# Fitting a nanobody to an O-methyltransferase domain

The target is an O-methyltransferase domain-containing protein from Lophotrochozoa, possibly just one domain of it.

Target: GVFTGMSAMGIALVLPEDGKLVALDINDDYANIGRPFWKKAGVDKKINFIKGPALESLNKLINDGESGTFDFAFIDADKINYDNYYEACLKLVRSGGIIAIDNTLWDGRVYDPTANDTTTNIIRRLNEKILKDERVYVSLLVIGDGTTLCFKK

Starting nanobody: EVQLVESGGGLVQPGGSLRLSCAASGSIRRIEIMAWYRQAPGKGRELVAGILGDGSTLYADSVKGRFTISRDNAKNTLYLQMNSLRPEDTAVYYCAFVIQRGGAFSPAGYWGQGTLVTVSS

Computed backbone of the complex, before any changes:
């Protein structure tokens, strides 16, 4: 399909009335600019936006009983925590829900044998983990810097 | 990286007009939102007007009929025509864009540095 720029507002518009998404981002400028438009579109309550580092906030959602209550999770925050975010989002998203992980090709560096920096290795290891993960069906979209879609079983 | 530069602010008498401009530069692929916000002294930042990617517009009630938002997509430039200015319009005006990076789930928000508008006799 055509994957030409999904956003929290765009996803929220196609979710059911009681749908929920969680979006992790390294900064909150997107949310601060976007929120009045989300409100006008009637989708602001569907969007749980968390500025990274986000692990404590995600764990709080889990501890508050929110596991399995989200339809969609989207991860575009601090790369060093990507594995932790993946595991937390896997708990939060319902069966049949989707986890989208951005920047999973990392400017092609995951395939470059000379790229050995910490961030590249984290993404490389996460990609290998997800490919073997029996809890999800996986699709890699080669758009921009790579988006991995994990469909929770 | 995207940079936003505002211009056109200044001192104007009540009833006067100003036109603000915001030029966006850098790696720009798809713009989801273009907006003007303002922040008066001692107050929070509030939406003034916005244009969505589909061309639809949104105005704060306080500026309807007086302000007109417009864009030049070829130049990635956003404008705000401000007519019938009042002292309560005095604020720092900020340009704000939401841009989809790389065609993926990477929307990013960008703020300008602001341009001061003072409406005073």
């Amino acid at each position: 399909g055509v994957f030409t720029g999904m956003s929290a507002m765009g996803i929220a518009l196609v979710l059911p009335e009681d749908g929920k998404l969680v979006a992790l981002d390294i900064n909150d400028d997107y949310a601060n600019i976007g929120r009045p438009f989300w409100k006008k579109a009637g989708v602001d309550k569907k969007i749980n936006f968390i500025k990274g580092p986000a692990l404590e906030s995600l764990n709080k959602l889990i501890n508050d009983g929110e596991s399995g209550t989200f339809d969609f999770a989207f991860i575009d925050a601090d790369k060093i925590n990507y594995d932790n975010y993946y595991e937390a989002c896997l708990k939060l998203v319902r069966s049949g829900g989707i986890i989208a992980i951005d920047n999973t090709l990392w400017d092609g560096r995951v395939y470059d044998p000379t790229a050995n920096d910490t961030t590249t290795n984290i993404i490389r290891r996460l990609n290998e983990k997800i490919l073997k993960d029996e809890r999800v069906y996986v699709s890699l979209l080669v758009i921009g810097d790579g988006t991995t879609l994990c469909f929770k079983k | 990286e995207v940079q936003l530069v505002e211009s056109g602010g200044g001192l104007v008498q009540p009833g006067g007009s100003l036109r603000l401009s915001c030029a966006a530069s850098g790696s720009i692929r798809r713009i989801e939102i273009m907006a003007w916000y303002r922040q008066a002294p001692g107050k929070g930042r509030e939406l003034v007007a916005g244009i969505l990617g589909d061309g639809s517009t949104l105005y704060a009630d306080s500026v309807k009929g007086r302000f007109t938002i417009s864009r030049d997509n070829a130049k990635n430039t956003l404008y705000l025509q401000m007519n019938s200015l009042r002292p309560e319009d005095t604020a720092v005006y900020y340009c704000a864009f939401v841009i989809q990076r790389g065609g993926a789930f990477s929307p990013a928000g960008y703020w300008g540095q602001g341009t001061l508008v003072t409406v005073s006799s």

The starting design lies against a helix bearing the target's Y30, I33 and F37, using its framework and all three CDR loops. CDR3 also reaches toward the target's strands, setting binder F105 among hydrophobic side chains. Residues are numbered sequentially along each chain.

All structures and binding outcomes here are computed predictions, with no assay behind them. Each mutant is compared with the parent, the best design so far.

## 1. What does I33→R do in CDR1?

Result: Predicted binding is far weaker, and the model cannot place the mutant reliably. The binder's I33 rests against target F37, a nonpolar contact that probably suits a long, charged arginine poorly.

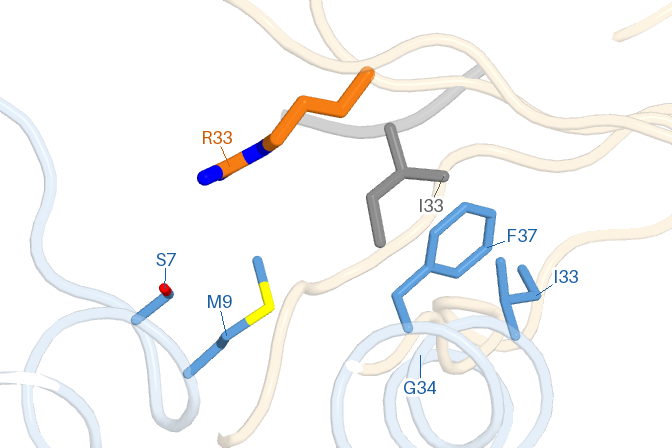
I33→R overlaid on the parent's pose near target I33 and F37, with the old side chain gray, the new one orange and target residues blue. Each close-up shows one of several predicted models, with close polar atoms joined by dashes; the text goes by what most predictions agree on, which may be fewer bonds.

## 2. How does G109→D fare in CDR3?

Result: The mutant ranks much lower, with no dependable pose. Binder G109 only grazes target D29, Y30 and I33. Aspartate may crowd this spot and repel D29.

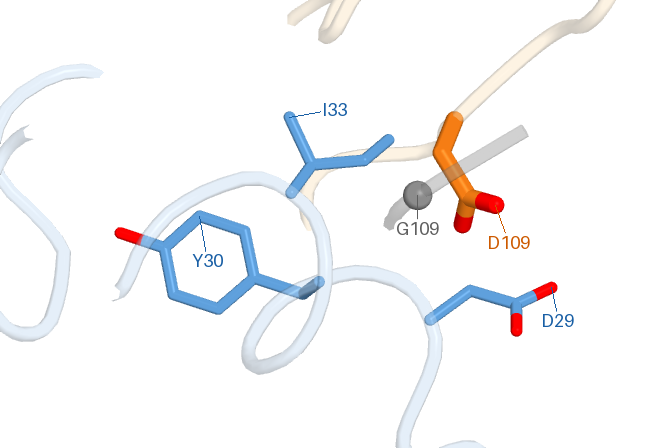
G109→D with target D29, Y30 and I33.

## 3. What happens with A35→L in CDR1?

Result: The mutation is predicted to weaken binding sharply, and the pose becomes uncertain. Binder A35 already meets target F37. Leucine is hydrophobic too, so size is the likely problem.

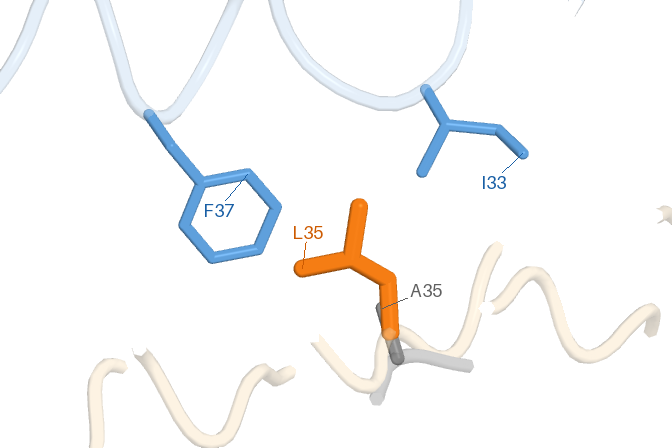
A35→L overlaid on the parent's pose beside target I33 and F37.

## 4. What about reversing a charge with E32→R?

Result: Predicted binding is much weaker, and no trustworthy placement emerges. Binder E32, in CDR1, hydrogen-bonds to target S7. Arginine is longer and cannot accept a hydrogen bond as glutamate does, which may explain the loss.

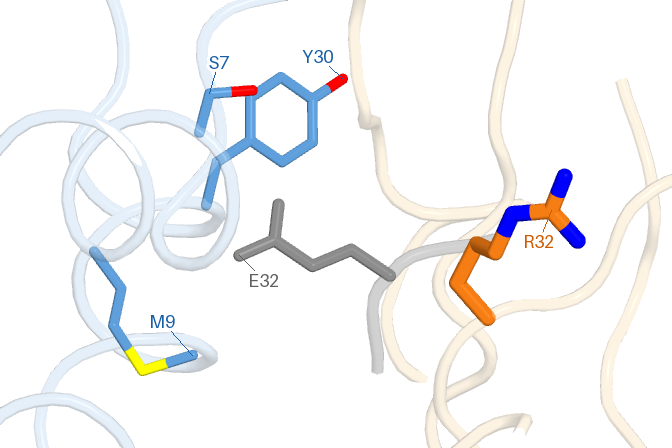
E32→R with target S7, M9 and Y30.

## 5. What does G103→W do in CDR3?

Result: The ranking is about the same, so the parent stays. Glycine only brushes target I143, while tryptophan lies against both T4 and I143. There is apparently room here, but filling it brings no clear gain.

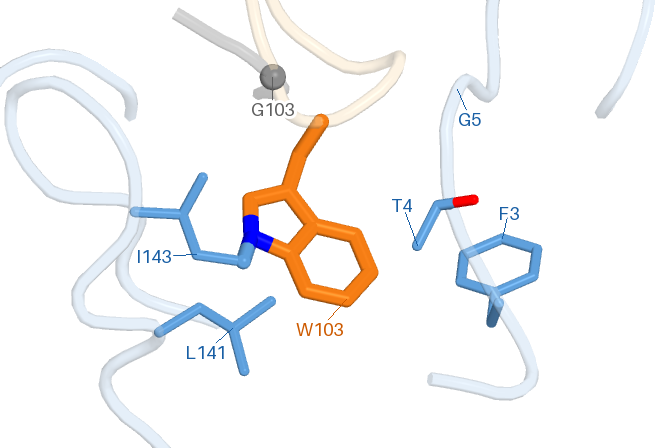
G103→W with target T4 and I143.

## 6. And next door, G102→F?

Result: This mutation is predicted to strengthen binding, and the mutant becomes the parent. Glycine's backbone hydrogen bond to target G144 gives way to phenylalanine's contact with I143 and G144. Binder F105 trades target I11 for L149, and binder S106 loses a hydrogen bond to target D102. The added surface may help, as may a less flexible CDR3.

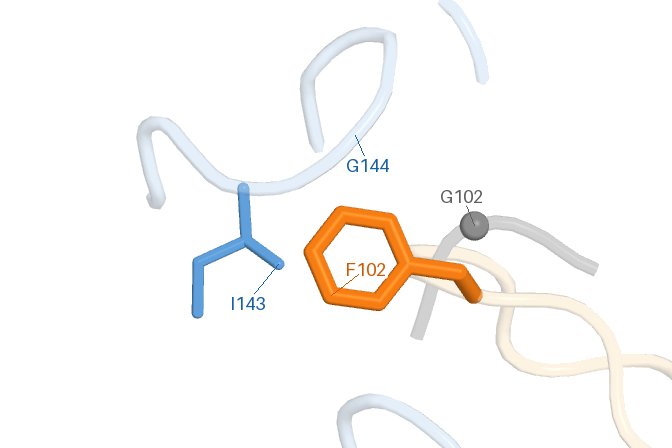
G102→F with target I143 and G144.

## 7. How does G50→Y fare in CDR2?

Result: The mutant ranks far lower. Tyrosine leans on target F37, which glycine scarcely reaches, but the binder's A35, Y37 and L47 lose their packing against target F37, I33 and P36, respectively. The ring seems to wedge the surfaces apart.

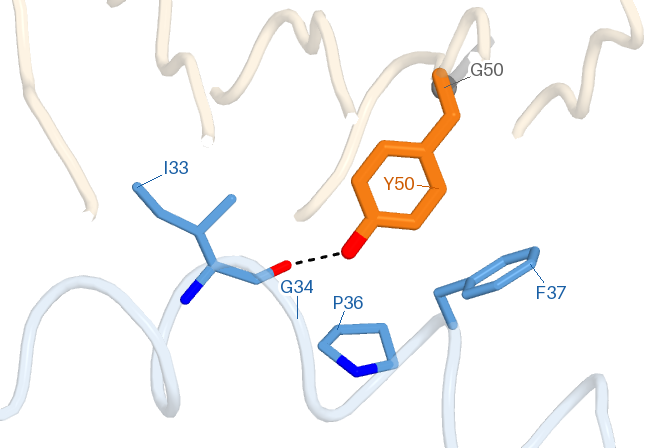
G50→Y with target I33, P36 and F37.

## 8. What does G103→T change?

Result: Predicted binding is essentially unchanged, and the parent stays. Like glycine, threonine only skims the target's I143–D145 loop. Binder S106 gains contact with target F74, but the binder loses R101's salt bridge to target D76, F102's contact with I143 and F105's with F3.

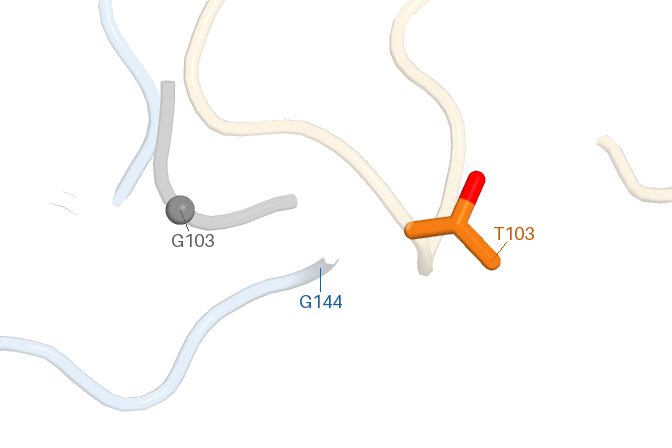
G103→T near target G144, with the parent overlaid on the mutant's pose.

## 9. What happens with I33→H in CDR1?

Result: The mutation is predicted to diminish binding greatly, leaving the pose in doubt. Histidine, like arginine, replaces the isoleucine beside target F37 with something more polar. Together they suggest a preference for a branched, nonpolar side chain.

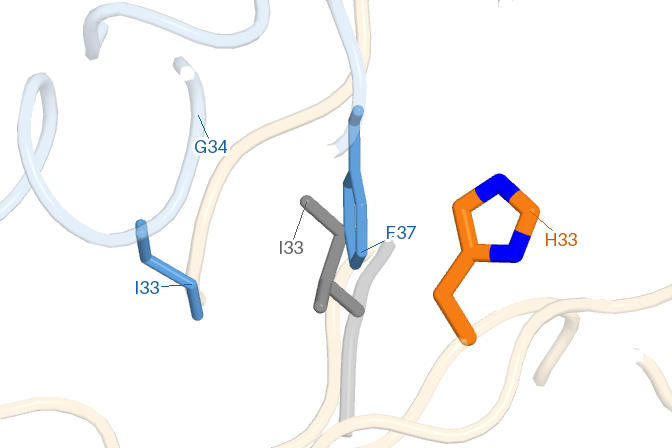
I33→H with target I33, G34 and F37.

## 10. What does P107→F do in CDR3?

Result: Predicted binding is stronger, and this mutant is the new parent. Phenylalanine keeps proline's contacts with target S7 and Y30 and adds M6, while binder F105 regains target I11. The broader nonpolar surface seems to outweigh the loss of binder R101's salt bridge to target D76 and binder F102's contact with target I143.

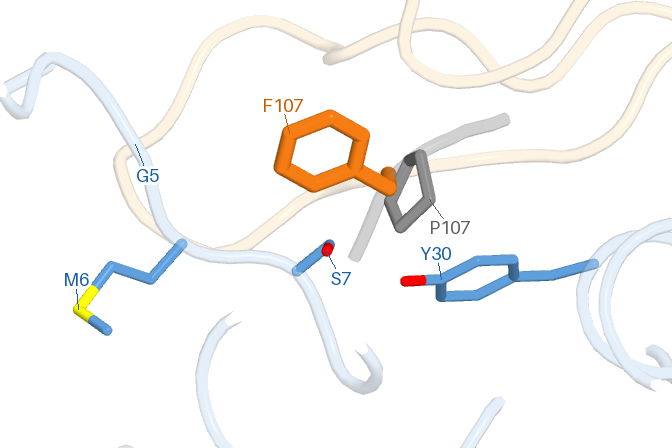
P107→F with target M6, S7 and Y30.

## 11. How does F102→N compare?

Result: The mutation is predicted to boost binding and is carried forward alongside F107. Asparagine sits against target G144 as phenylalanine does, and binder A104 gains contact with target I143. An aromatic ring is thus unnecessary at 102. Either residue may steady the loop relative to glycine, with the smaller one perhaps letting A104 settle closer.

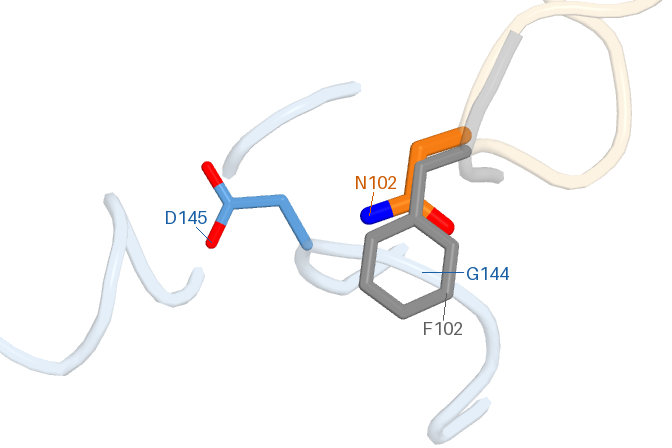
F102→N with target G144 and D145.

## 12. What about F107→A?

Result: The mutant ranks lower. Alanine reaches target Y30 but not M6 or S7. The binder also loses E32's contact with target M9, F105's with F3, and Q100's hydrogen bond to the backbone of T4. The ring probably helps hold the target's N-terminal segment against the binder.

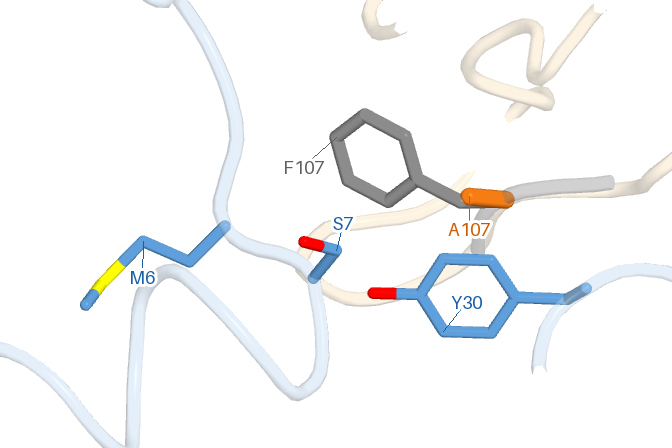
F107→A with target M6, S7 and Y30.

## 13. What does A104→L do in CDR3?

Result: Predicted binding holds about level, so the parent stays. Leucine keeps the backbone hydrogen bond to target M6 but touches F3 instead of I143 and T147. Binder F105 loses target F3, and Q100 loses its bond to target T4. The extra bulk appears merely to redistribute contacts.

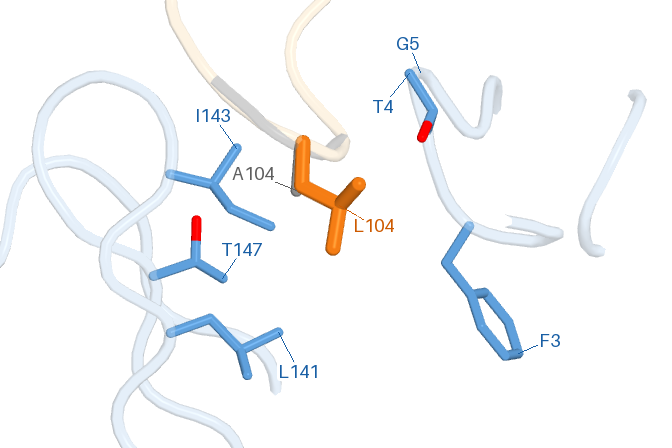
A104→L with target F3, I143 and T147.

## 14. What does a hydroxyl change in F105→Y?

Result: The mutation is predicted to weaken binding. Binder F105 nestles among target F3, M6, I11, F72, F74, A100, T147 and L149. Tyrosine loses I11, F72, F74, A100 and L149, shifting toward G5, L141 and I143 and taking over binder A104's backbone bond to M6. New polar contacts, including binder R101's salt bridge to target D25, do not compensate. The hydroxyl is probably too costly to bury in this pocket.

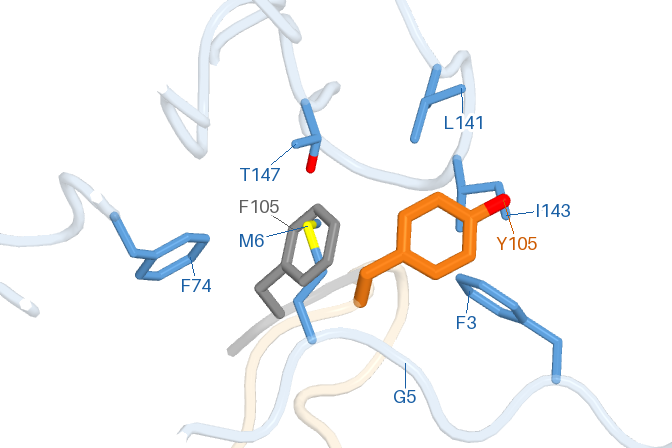
F105→Y with target M6, F74, L141 and I143.

## 15. How does F107→K fare?

Result: Predicted binding is far weaker. Lysine still reaches target S7 and Y30 but loses M6, and the hydrogen bonds from binder Q100 and A104 to the target's T4 and M6 backbone disappear. Its drop exceeds alanine's, suggesting that charge here costs more than lost surface alone.

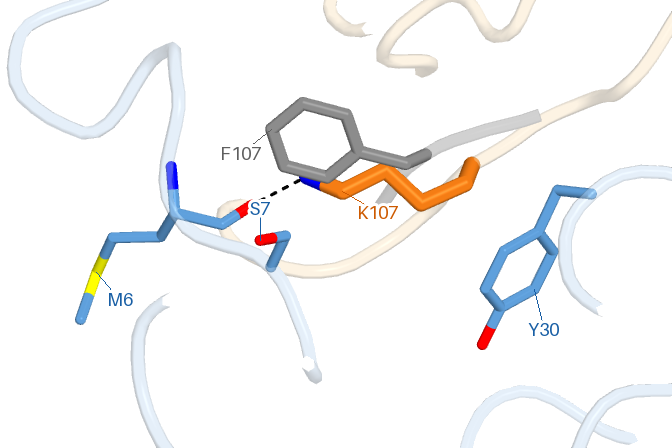
F107→K with target M6, S7 and Y30.

## 16. What does Q100→Y do in CDR3?

Result: The mutant ranks about level, and the parent stays. Tyrosine exchanges glutamine's hydrogen bond to the target T4 backbone for contact with T4 and G5, while binder R30 bonds to that backbone instead. Binder E32, N102 and A104 lose contact with target M9, G144 and I143, respectively. The changes seem to cancel.

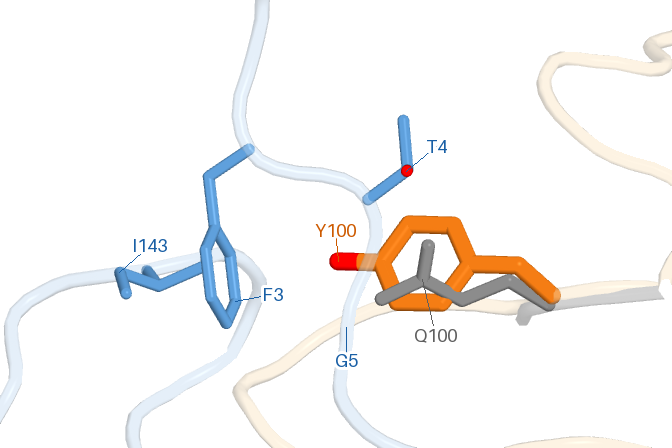
Q100→Y with target T4 and G5.

## What this target wants

The best design is mutant 11, which carries G102→N/P107→F relative to the start. It ranks far higher than the starting nanobody, and its interface is predicted with confidence.

Final nanobody: EVQLVESGGGLVQPGGSLRLSCAASGSIRRIEIMAWYRQAPGKGRELVAGILGDGSTLYADSVKGRFTISRDNAKNTLYLQMNSLRPEDTAVYYCAFVIQRNGAFSFAGYWGQGTLVTVSS

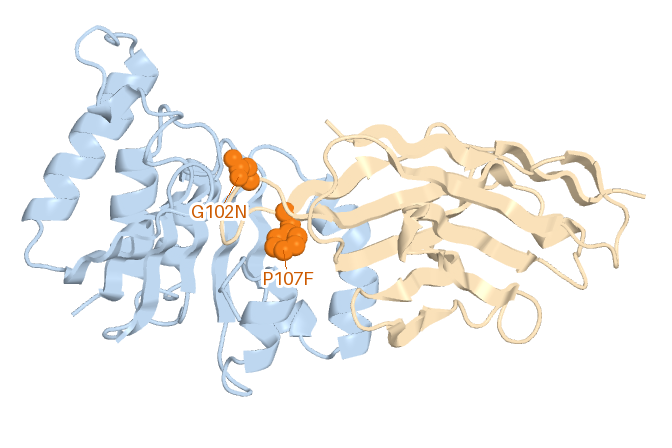
The final complex, with the target pale blue, the binder pale orange and the side chains of G102→N/P107→F as orange spheres.

Against the target's helix, the predictions favor a close, largely nonpolar fit. Binder I33, A35, L47, L52 and L58 surround target F37, while Y37, A96, V98 and W111 cover target I33. Keep isoleucine at binder position 33 rather than arginine or histidine, keep 35 and 50 small, and avoid aspartate at 109.

In CDR3, they favor phenylalanine at 105 for the hydrophobic pocket and at 107 against target M6, S7 and Y30. Avoid a hydroxyl on the first, and a small or positively charged replacement for the second. Asparagine is the best residue tried at 102, while the larger side chains tried at 100, 103 and 104 are tolerated without clear benefit.

Among polar contacts, the predictions favor glutamate over arginine at binder position 32, facing target S7. The modelled complex also has hydrogen bonds from binder S106 to target D76 and from binder W111 to target D29, though neither binder position is mutated here.